# Changes to a minibinder against a DUF2442 domain-containing protein

The target was a DUF2442 domain-containing protein from Pseudomonadota.

Target sequence: MYWDVKQVEVKDVHKLFVIFEDGKAGMFNLSPYLDFGVFKELQNNAYFKQVSIEHGAVTWPHGQDIAPETLYAETINQ

Starting binder sequence: MLEKVVKLLKIAQERRKNGEGSIKYRYEASKIISKEFNLSEKDARYLVASIFIQYSGAAEVLRENGIVSKEKEKLLKKFLEEVYKELYEN

Here is the predicted structure of the unmutated complex.
């Protein structure tokens, strides 16, 4: 029901393992976004690894974020 | 508080369209909704997210889970429809 992100882990180059508050868990592939706007900075793997959670959303230090409902829809169940 | 919420969510929409971070504006709108309707910030974030995926049943979900009364559900439905119109129909 709620799309808030509970836990995020870097699993591979530009791939995140995500657990949502409703129990959905799986893999999200960031690669389709890497040429778009501020997401270009995430091509740097060391920076990509600095992912965290703020306000139920996946975020990075320089202001990149992914809306939790978007992440939810595009995360492939594991 | 409709005008302020709509203004923040329009900013969030435009920033997302331009490949920019947008969650902080949605969070600020959620705080306003939280205070106005006496909801947790998590529940207010749910209502905001529902607008962006165009899910009309979010207020009913809160009532079904015992979070809001039937009367508050009606107020929330009306408010969310007005926000939706401002974001998508103007």
């Amino acid at each position: 029901m709620y799309w808030d992100v509970k836990q995020v882990e870097v699993k591979d180059v530009h791939k995140l393992f995500v657990i949502f508050e409703d129990g959905k868990a799986g893999m999200f592939n960031l690669s389709p976004y890497l040429d778009f706007g501020v997401f270009k900075e995430l091509q740097n793997n060391a920076y990509f690894k600095q992912v965290s959670i703020e306000h139920g959303a996946v975020t990075w230090p320089h202001g990149q974020d992914i809306a939790p409902e978007t992440l939810y829809a595009e995360t492939i169940n594991q | 508080m409709l005008e302020k919420v709509v203004k923040l969510l329009k900013i969030a929409q435009e920033r997302r369209k331009n490949g920019e971070g947008s969650i902080k504006y949605r969070y600020e709108a959620s705080k306003i909704i939280s205070k106005e309707f006496n909801l947790s910030e998590k529940d207010a974030r749910y209502l905001v997210a529902s607008i962006f995926i165009q899910y009309s049943g979010a207020a009913e979900v809160l009532r079904e889970n015992g979070i809001v009364s039937k009367e508050k559900e009606k107020l929330l439905k009306k408010f969310l429809e007005e926000v939706y119109k401002e974001l998508y129909e103007n």

Every structure and every effect on binding was a computational judgment of the interface, not a measurement.

## Design 1: R45E

The R45E variant was predicted to be a far weaker binder than the starting design, which remained the incumbent. Arg45, in the binder's third helix, had formed a salt bridge with target Asp4 and rested against target His55, hydrogen-bonding to its backbone. The variant could not be placed reliably on the target, probably because glutamate turned the attraction to Asp4 into repulsion.

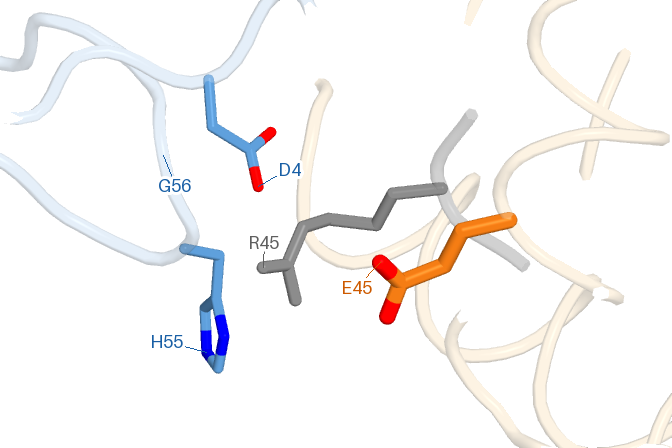
R45E near target Asp4, His55 and Gly56, with the old side chain gray, the new one orange and target residues blue. Each close-up shows one of several predicted models, with close polar atoms joined by dashes; the text follows the consensus of the predictions, so the two can differ.

## Design 2: K42N

The computed consequence of K42N was greatly weakened binding. Lys42, also in the third helix, had lain against target Tyr2, and no dependable complex emerged without it. Asparagine may have been too short and polar to replace lysine's hydrocarbon stem beside an aromatic ring.

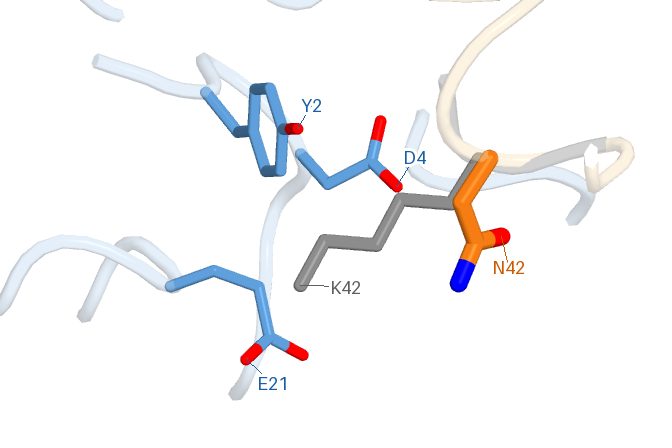
K42N, overlaid on the earlier design's pose, with target Tyr2, Asp4 and Glu21.

## Design 3: R45H

When R45H was examined, predicted binding was sharply diminished, and the binder's position became uncertain. Histidine is shorter than arginine and mostly uncharged, so it presumably could not maintain the salt bridge to target Asp4. Losing arginine appeared costly even without a reversal of charge.

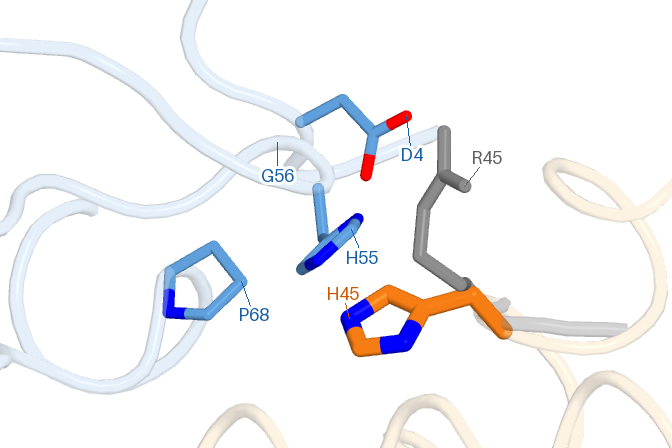
R45H with target Asp4, His55, Gly56 and Pro68.

## Design 4: S22Q

The S22Q variant was modelled as a stronger binder and became the incumbent. This binder loop residue made a backbone hydrogen bond with target Asp65 both before and after the change. Such a bond can survive a change of side chain, but the contacts did not explain the gain.

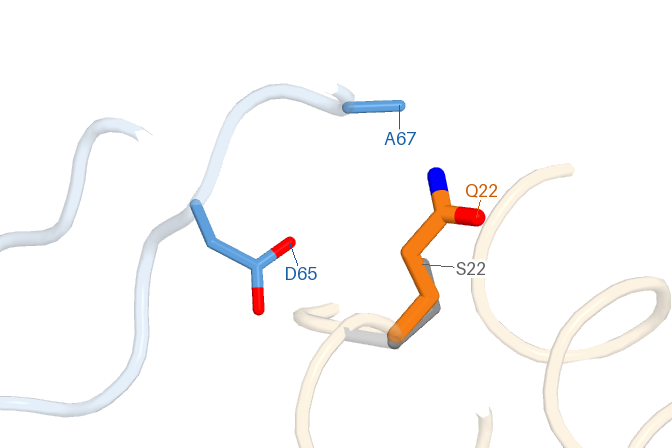
S22Q beside target Asp65 and Ala67.

## Design 5: Y46N

The predicted consequence of Y46N was essentially preserved binding, and the incumbent stayed. In the third helix, Tyr46 had covered target Met1, Tyr2 and Trp3. Asparagine gave up Met1 but kept the other contacts and hydrogen-bonded to the Trp3 backbone, while binder Ser50 also came against Trp3. The new interactions plausibly offset the lost ring.

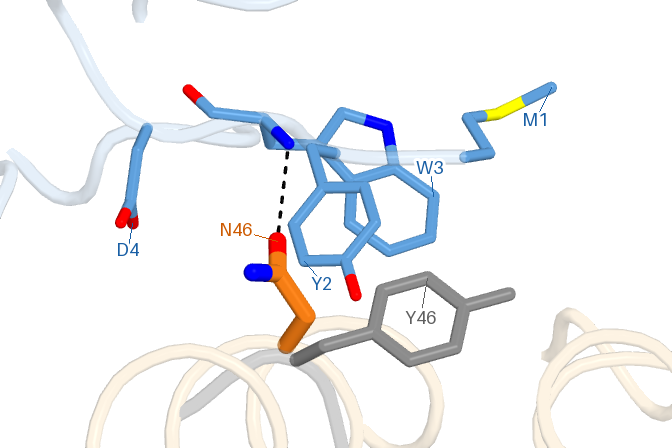
Y46N with target Met1, Tyr2, Trp3 and Asp4.

## Design 6: A49G

With A49G, computed binding to the target was diminished. Ala49, in the third helix, had sat against target Trp3, whereas glycine only grazed that residue and target Glu69. Removing the methyl group probably cost a close nonpolar contact and may also have loosened the helix.

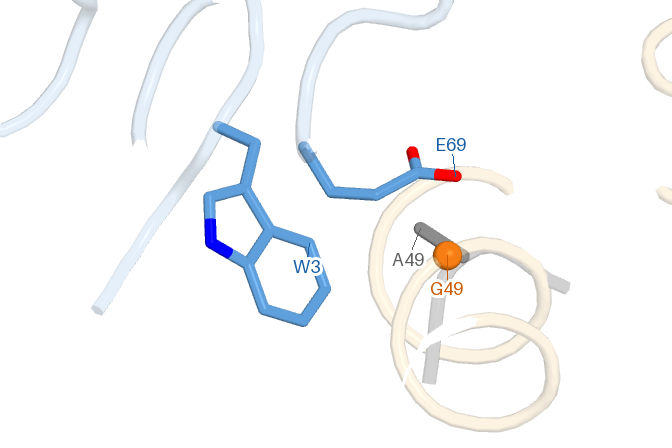
A49G near target Trp3 and Glu69.

## Design 7: G21S, R26E and Y46F

The variant combining G21S, R26E and Y46F was predicted to bind far more weakly than the incumbent and had no well-defined placement. Binder loop residue Gly21 had brushed target Gly63 and Asp65, Arg26 in the second helix had paired with target Glu69, and Tyr46 had covered the target's N-terminus. Repulsion between the new Glu26 and target Glu69 was a plausible cause, although the changes were not separated.

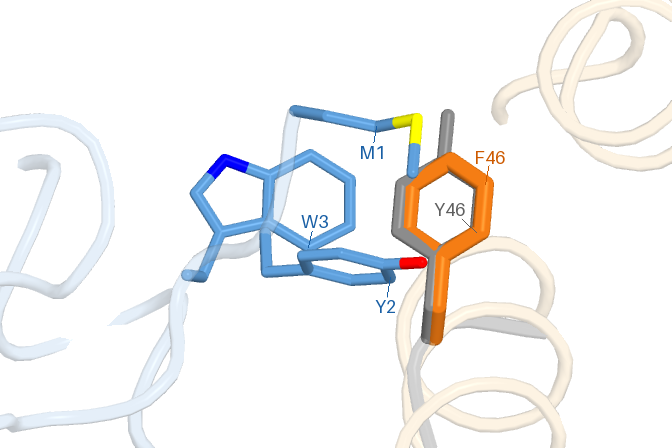
Y46F, overlaid on the earlier design's pose, with target Met1, Tyr2 and Trp3.

## Design 8: I23H, A49K and N65W

The modelled consequence of I23H, A49K and N65W was severely weakened binding, with no trustworthy bound structure. Ile23, in the second helix, had nestled among target His55, Ala57, Asp65 and Ala67. Binder Ala49 had touched target Trp3, and Asn65 in the fourth helix had touched target Met1. Each replacement was larger, so crowding at any of these sites could have contributed.

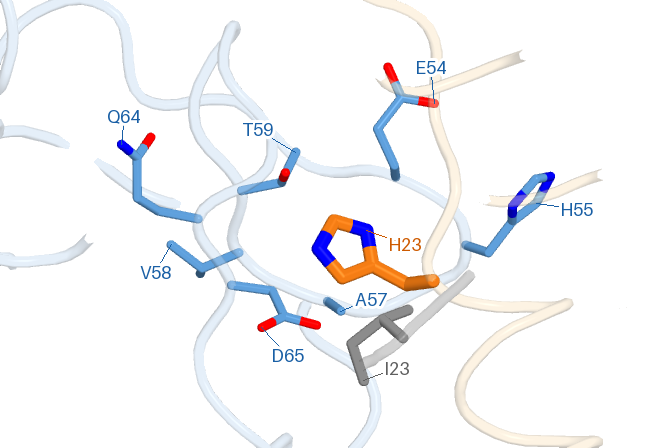
I23H among target residues including His55, Ala57 and Asp65.

## Design 9: Y46N and S56K

When Y46N and S56K were examined together, predicted binding was enhanced, and both joined S22Q in the incumbent. Binder Asn46 again traded contact with target Met1 for a hydrogen bond to the Trp3 backbone. Since Y46N alone had been neutral, the gain appeared to need Lys56, by itself or in combination. Yet that binder loop position had no lasting target contact before or after, leaving the mechanism unclear.

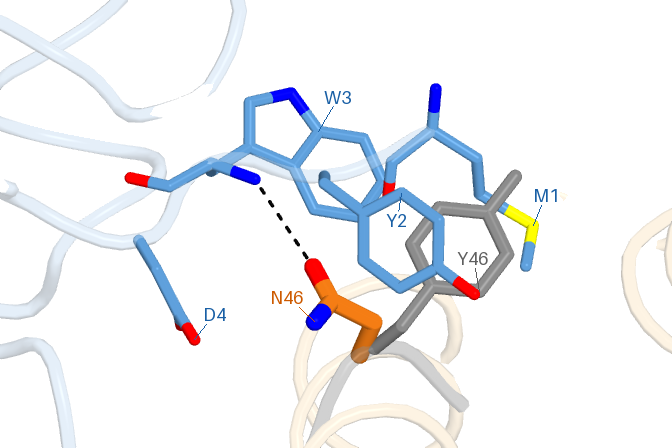
Y46N alongside target Met1, Tyr2, Trp3 and Asp4.

## Design 10: E20Y, Q22V and A49G

The E20Y, Q22V and A49G variant was computed to be a much weaker binder, and its bound arrangement was unresolved. In the binder's loop, Glu20 had skimmed target Val38 and Gln22 had made the backbone hydrogen bond with target Asp65. A49G, which trimmed the contact with target Trp3, had already been unfavorable alone, and the loop changes may have compounded the loss.

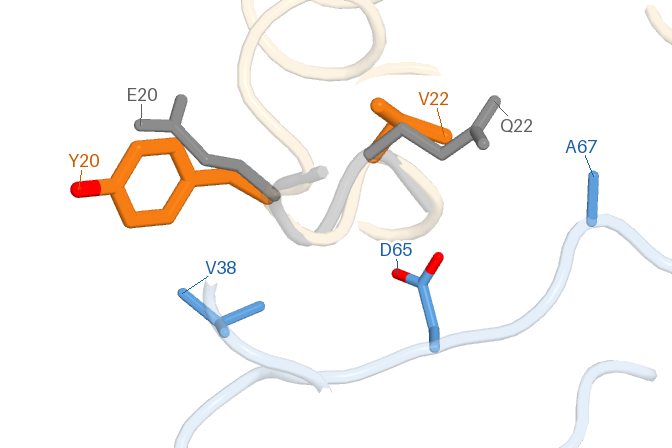
Q22V and E20Y with target Val38, Asp65 and Ala67.

## Design 11: K74E

K74E left predicted binding about the same and was not kept. Neither lysine nor glutamate at this position in the fifth helix engaged the target consistently, which probably explained why the charge reversal was tolerated.

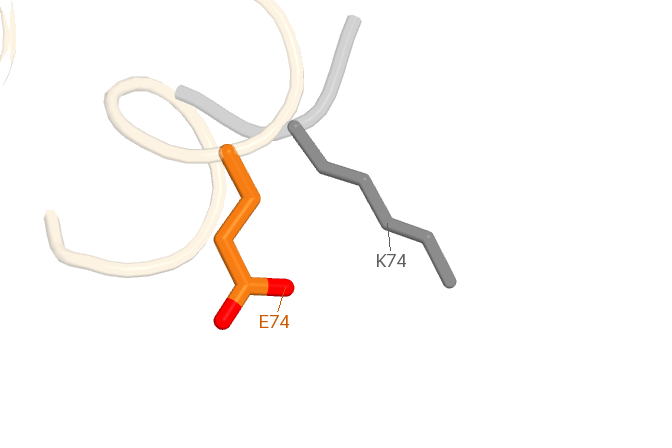
K74E, with no target residue close enough to be drawn.

## Design 12: Y27W and A49N

With Y27W and A49N, modelled binding was diminished. In the second helix, Trp27 kept tyrosine's contact with target His55 and also reached Pro68, while binder Asn49 still met target Trp3. However, binder Ile23 no longer rested on target His55, nor binder Asp43 on target Tyr2, and binder Asn46 lost its hydrogen bond to the Trp3 backbone. One or both larger side chains seemed to have unsettled their neighbors.

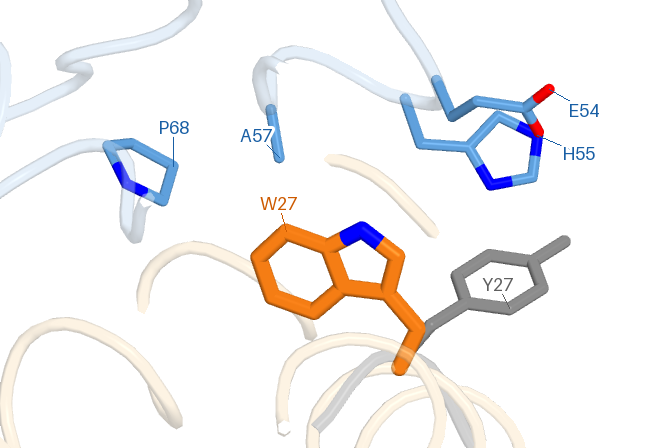
Y27W with target Glu54, His55, Ala57 and Pro68.

## Design 13: I23Q

The I23Q variant was predicted to be a far weaker binder than the incumbent. Glutamine retained the contacts with target Ala57 and Asp65, including the backbone hydrogen bond, but lost His55 and Ala67. New contacts of binder Lys42 with target Glu21, and binder Ala49 with target Glu69, did not compensate. The site apparently preferred a branched hydrocarbon to a polar amide.

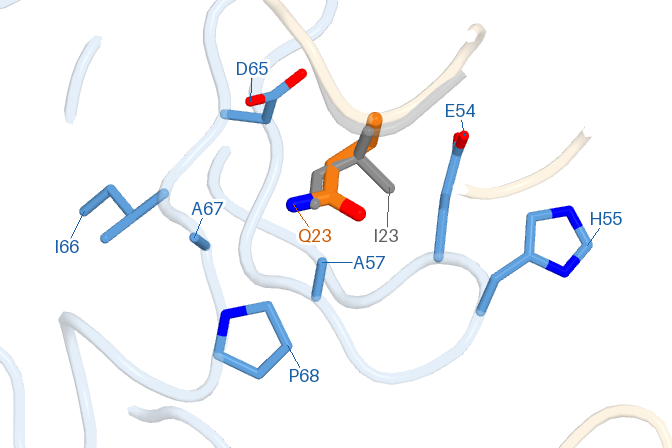
I23Q among target residues including His55, Ala57, Asp65 and Ala67.

## Design 14: I53A, Q54K and V68I

The computed consequence of I53A, Q54K and V68I was strengthened binding, and all three were carried forward. Ala53, in the third helix, touched target Trp3 and Glu69 as isoleucine had, while binder loop positions 54 and 68 still lacked persistent target contacts.

Binder Asn46 stopped leaning on target Trp3 but gained a hydrogen bond to Asp4, and binder Leu47 and Tyr55 reached target Met1 and Trp3, respectively. A smaller residue at position 53 may have let the helix settle differently, although no single change could be credited.

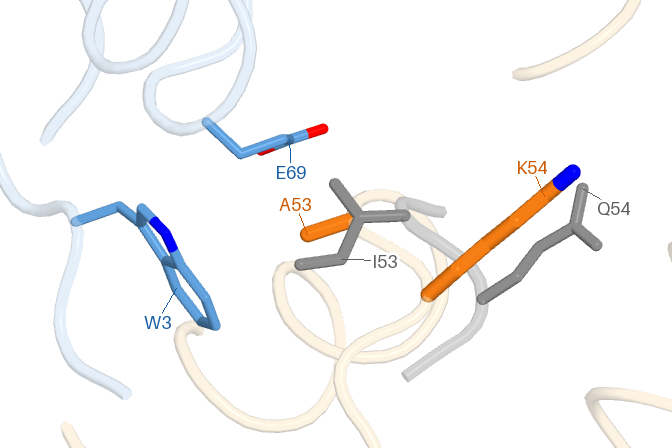
I53A and Q54K with target Trp3 and Glu69.

## Design 15: R45D, L47I and A53L

When R45D, L47I and A53L were examined, predicted binding fell steeply, and no credible complex was obtained. All lay in the third helix. Aspartate put a like charge where arginine had paired with target Asp4, isoleucine reshaped the side chain facing target Met1, and leucine restored bulk beside target Trp3 and Glu69. Earlier single changes made the loss of Arg45 the likeliest cause, without excluding the others.

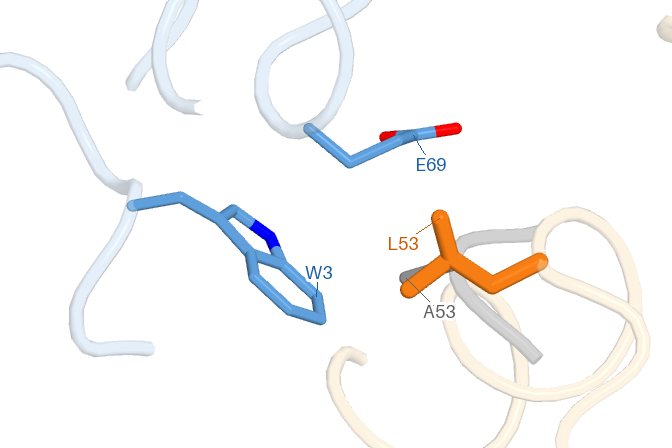
A53L beside target Trp3 and Glu69.

## Design 16: R45Q, N46E and A49Y

The R45Q, N46E and A49Y variant was modelled as a much weaker binder whose orientation remained in doubt. Binder Arg45 and Asn46 had both engaged target Asp4, so the changes removed a positive charge and added a negative one near that carboxylate. Tyrosine may also have crowded target Trp3, where alanine had fitted. The individual contributions were unknown.

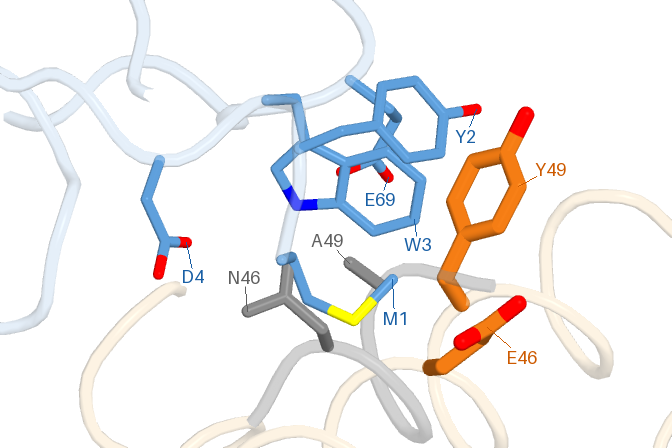
N46E and A49Y with target Met1, Tyr2, Trp3, Asp4 and Glu69.

## Design 17: I23L and R45N

The predicted consequence of I23L and R45N was greatly weakened binding. Binder Leu23 held target Asp65 and Ala67 but lost His55 and Ala57, while binder Asn45 lacked the salt bridge and only grazed His55. Binder Lys42 took over the pairing with target Asp4, but binder Arg16 lost its salt bridge to target Glu69, and packing against target Met1 and Tyr2 declined. Either change could have been responsible, and the substitute salt bridge did not appear sufficient.

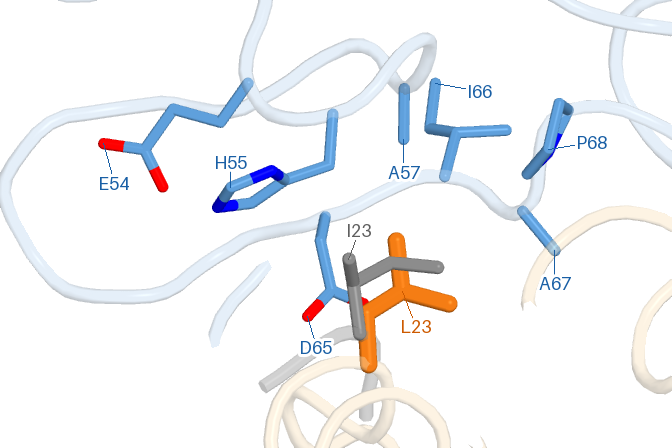
I23L among target residues including His55, Ala57, Asp65 and Ala67.

## The final design

The best design was design 14, carrying S22Q, Y46N, I53A, Q54K, S56K and V68I. It had a confidently modelled interface and was predicted to bind far better than the starting binder.

Final sequence: MLEKVVKLLKIAQERRKNGEGQIKYRYEASKIISKEFNLSEKDARNLVASIFAKYKGAAEVLRENGIISKEKEKLLKKFLEEVYKELYEN

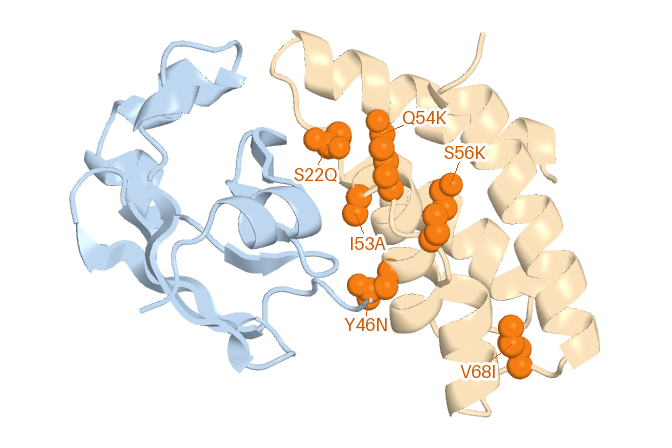
The final complex, with the target pale blue, the binder pale orange and side chains that differ from the start as orange spheres.

## What the predictions favored

The predictions favored positive charges facing the target's acidic residues: binder Arg45 against target Asp4, and binder Arg16 and Arg26 against target Glu69. The evidence was firmest for Arg45, since every design that replaced it fared far worse. They also favored a branched, nonpolar isoleucine at binder position 23, spanning target His55, Ala57, Asp65 and Ala67, next to a loop that made backbone hydrogen bonds with target Val38 and Asp65.

Along the target's N-terminus, the preferred binder kept a long lysine at position 42 and small alanines at 49 and 53 against target Trp3, although Ala53 was never tested alone. Position 46 accepted either tyrosine's ring or asparagine's hydrogen bonding, and binder Leu47, Tyr55, Ala58, Val61 and Leu62 gave target Met1 largely nonpolar surroundings.

The predictions disfavored polar residues at binder position 23, asparagine at 42 and glycine at 49. Designs that introduced acidic residues opposite target Asp4 or Glu69, or larger side chains at position 49, also lost predicted binding, though most of that evidence came from combined changes.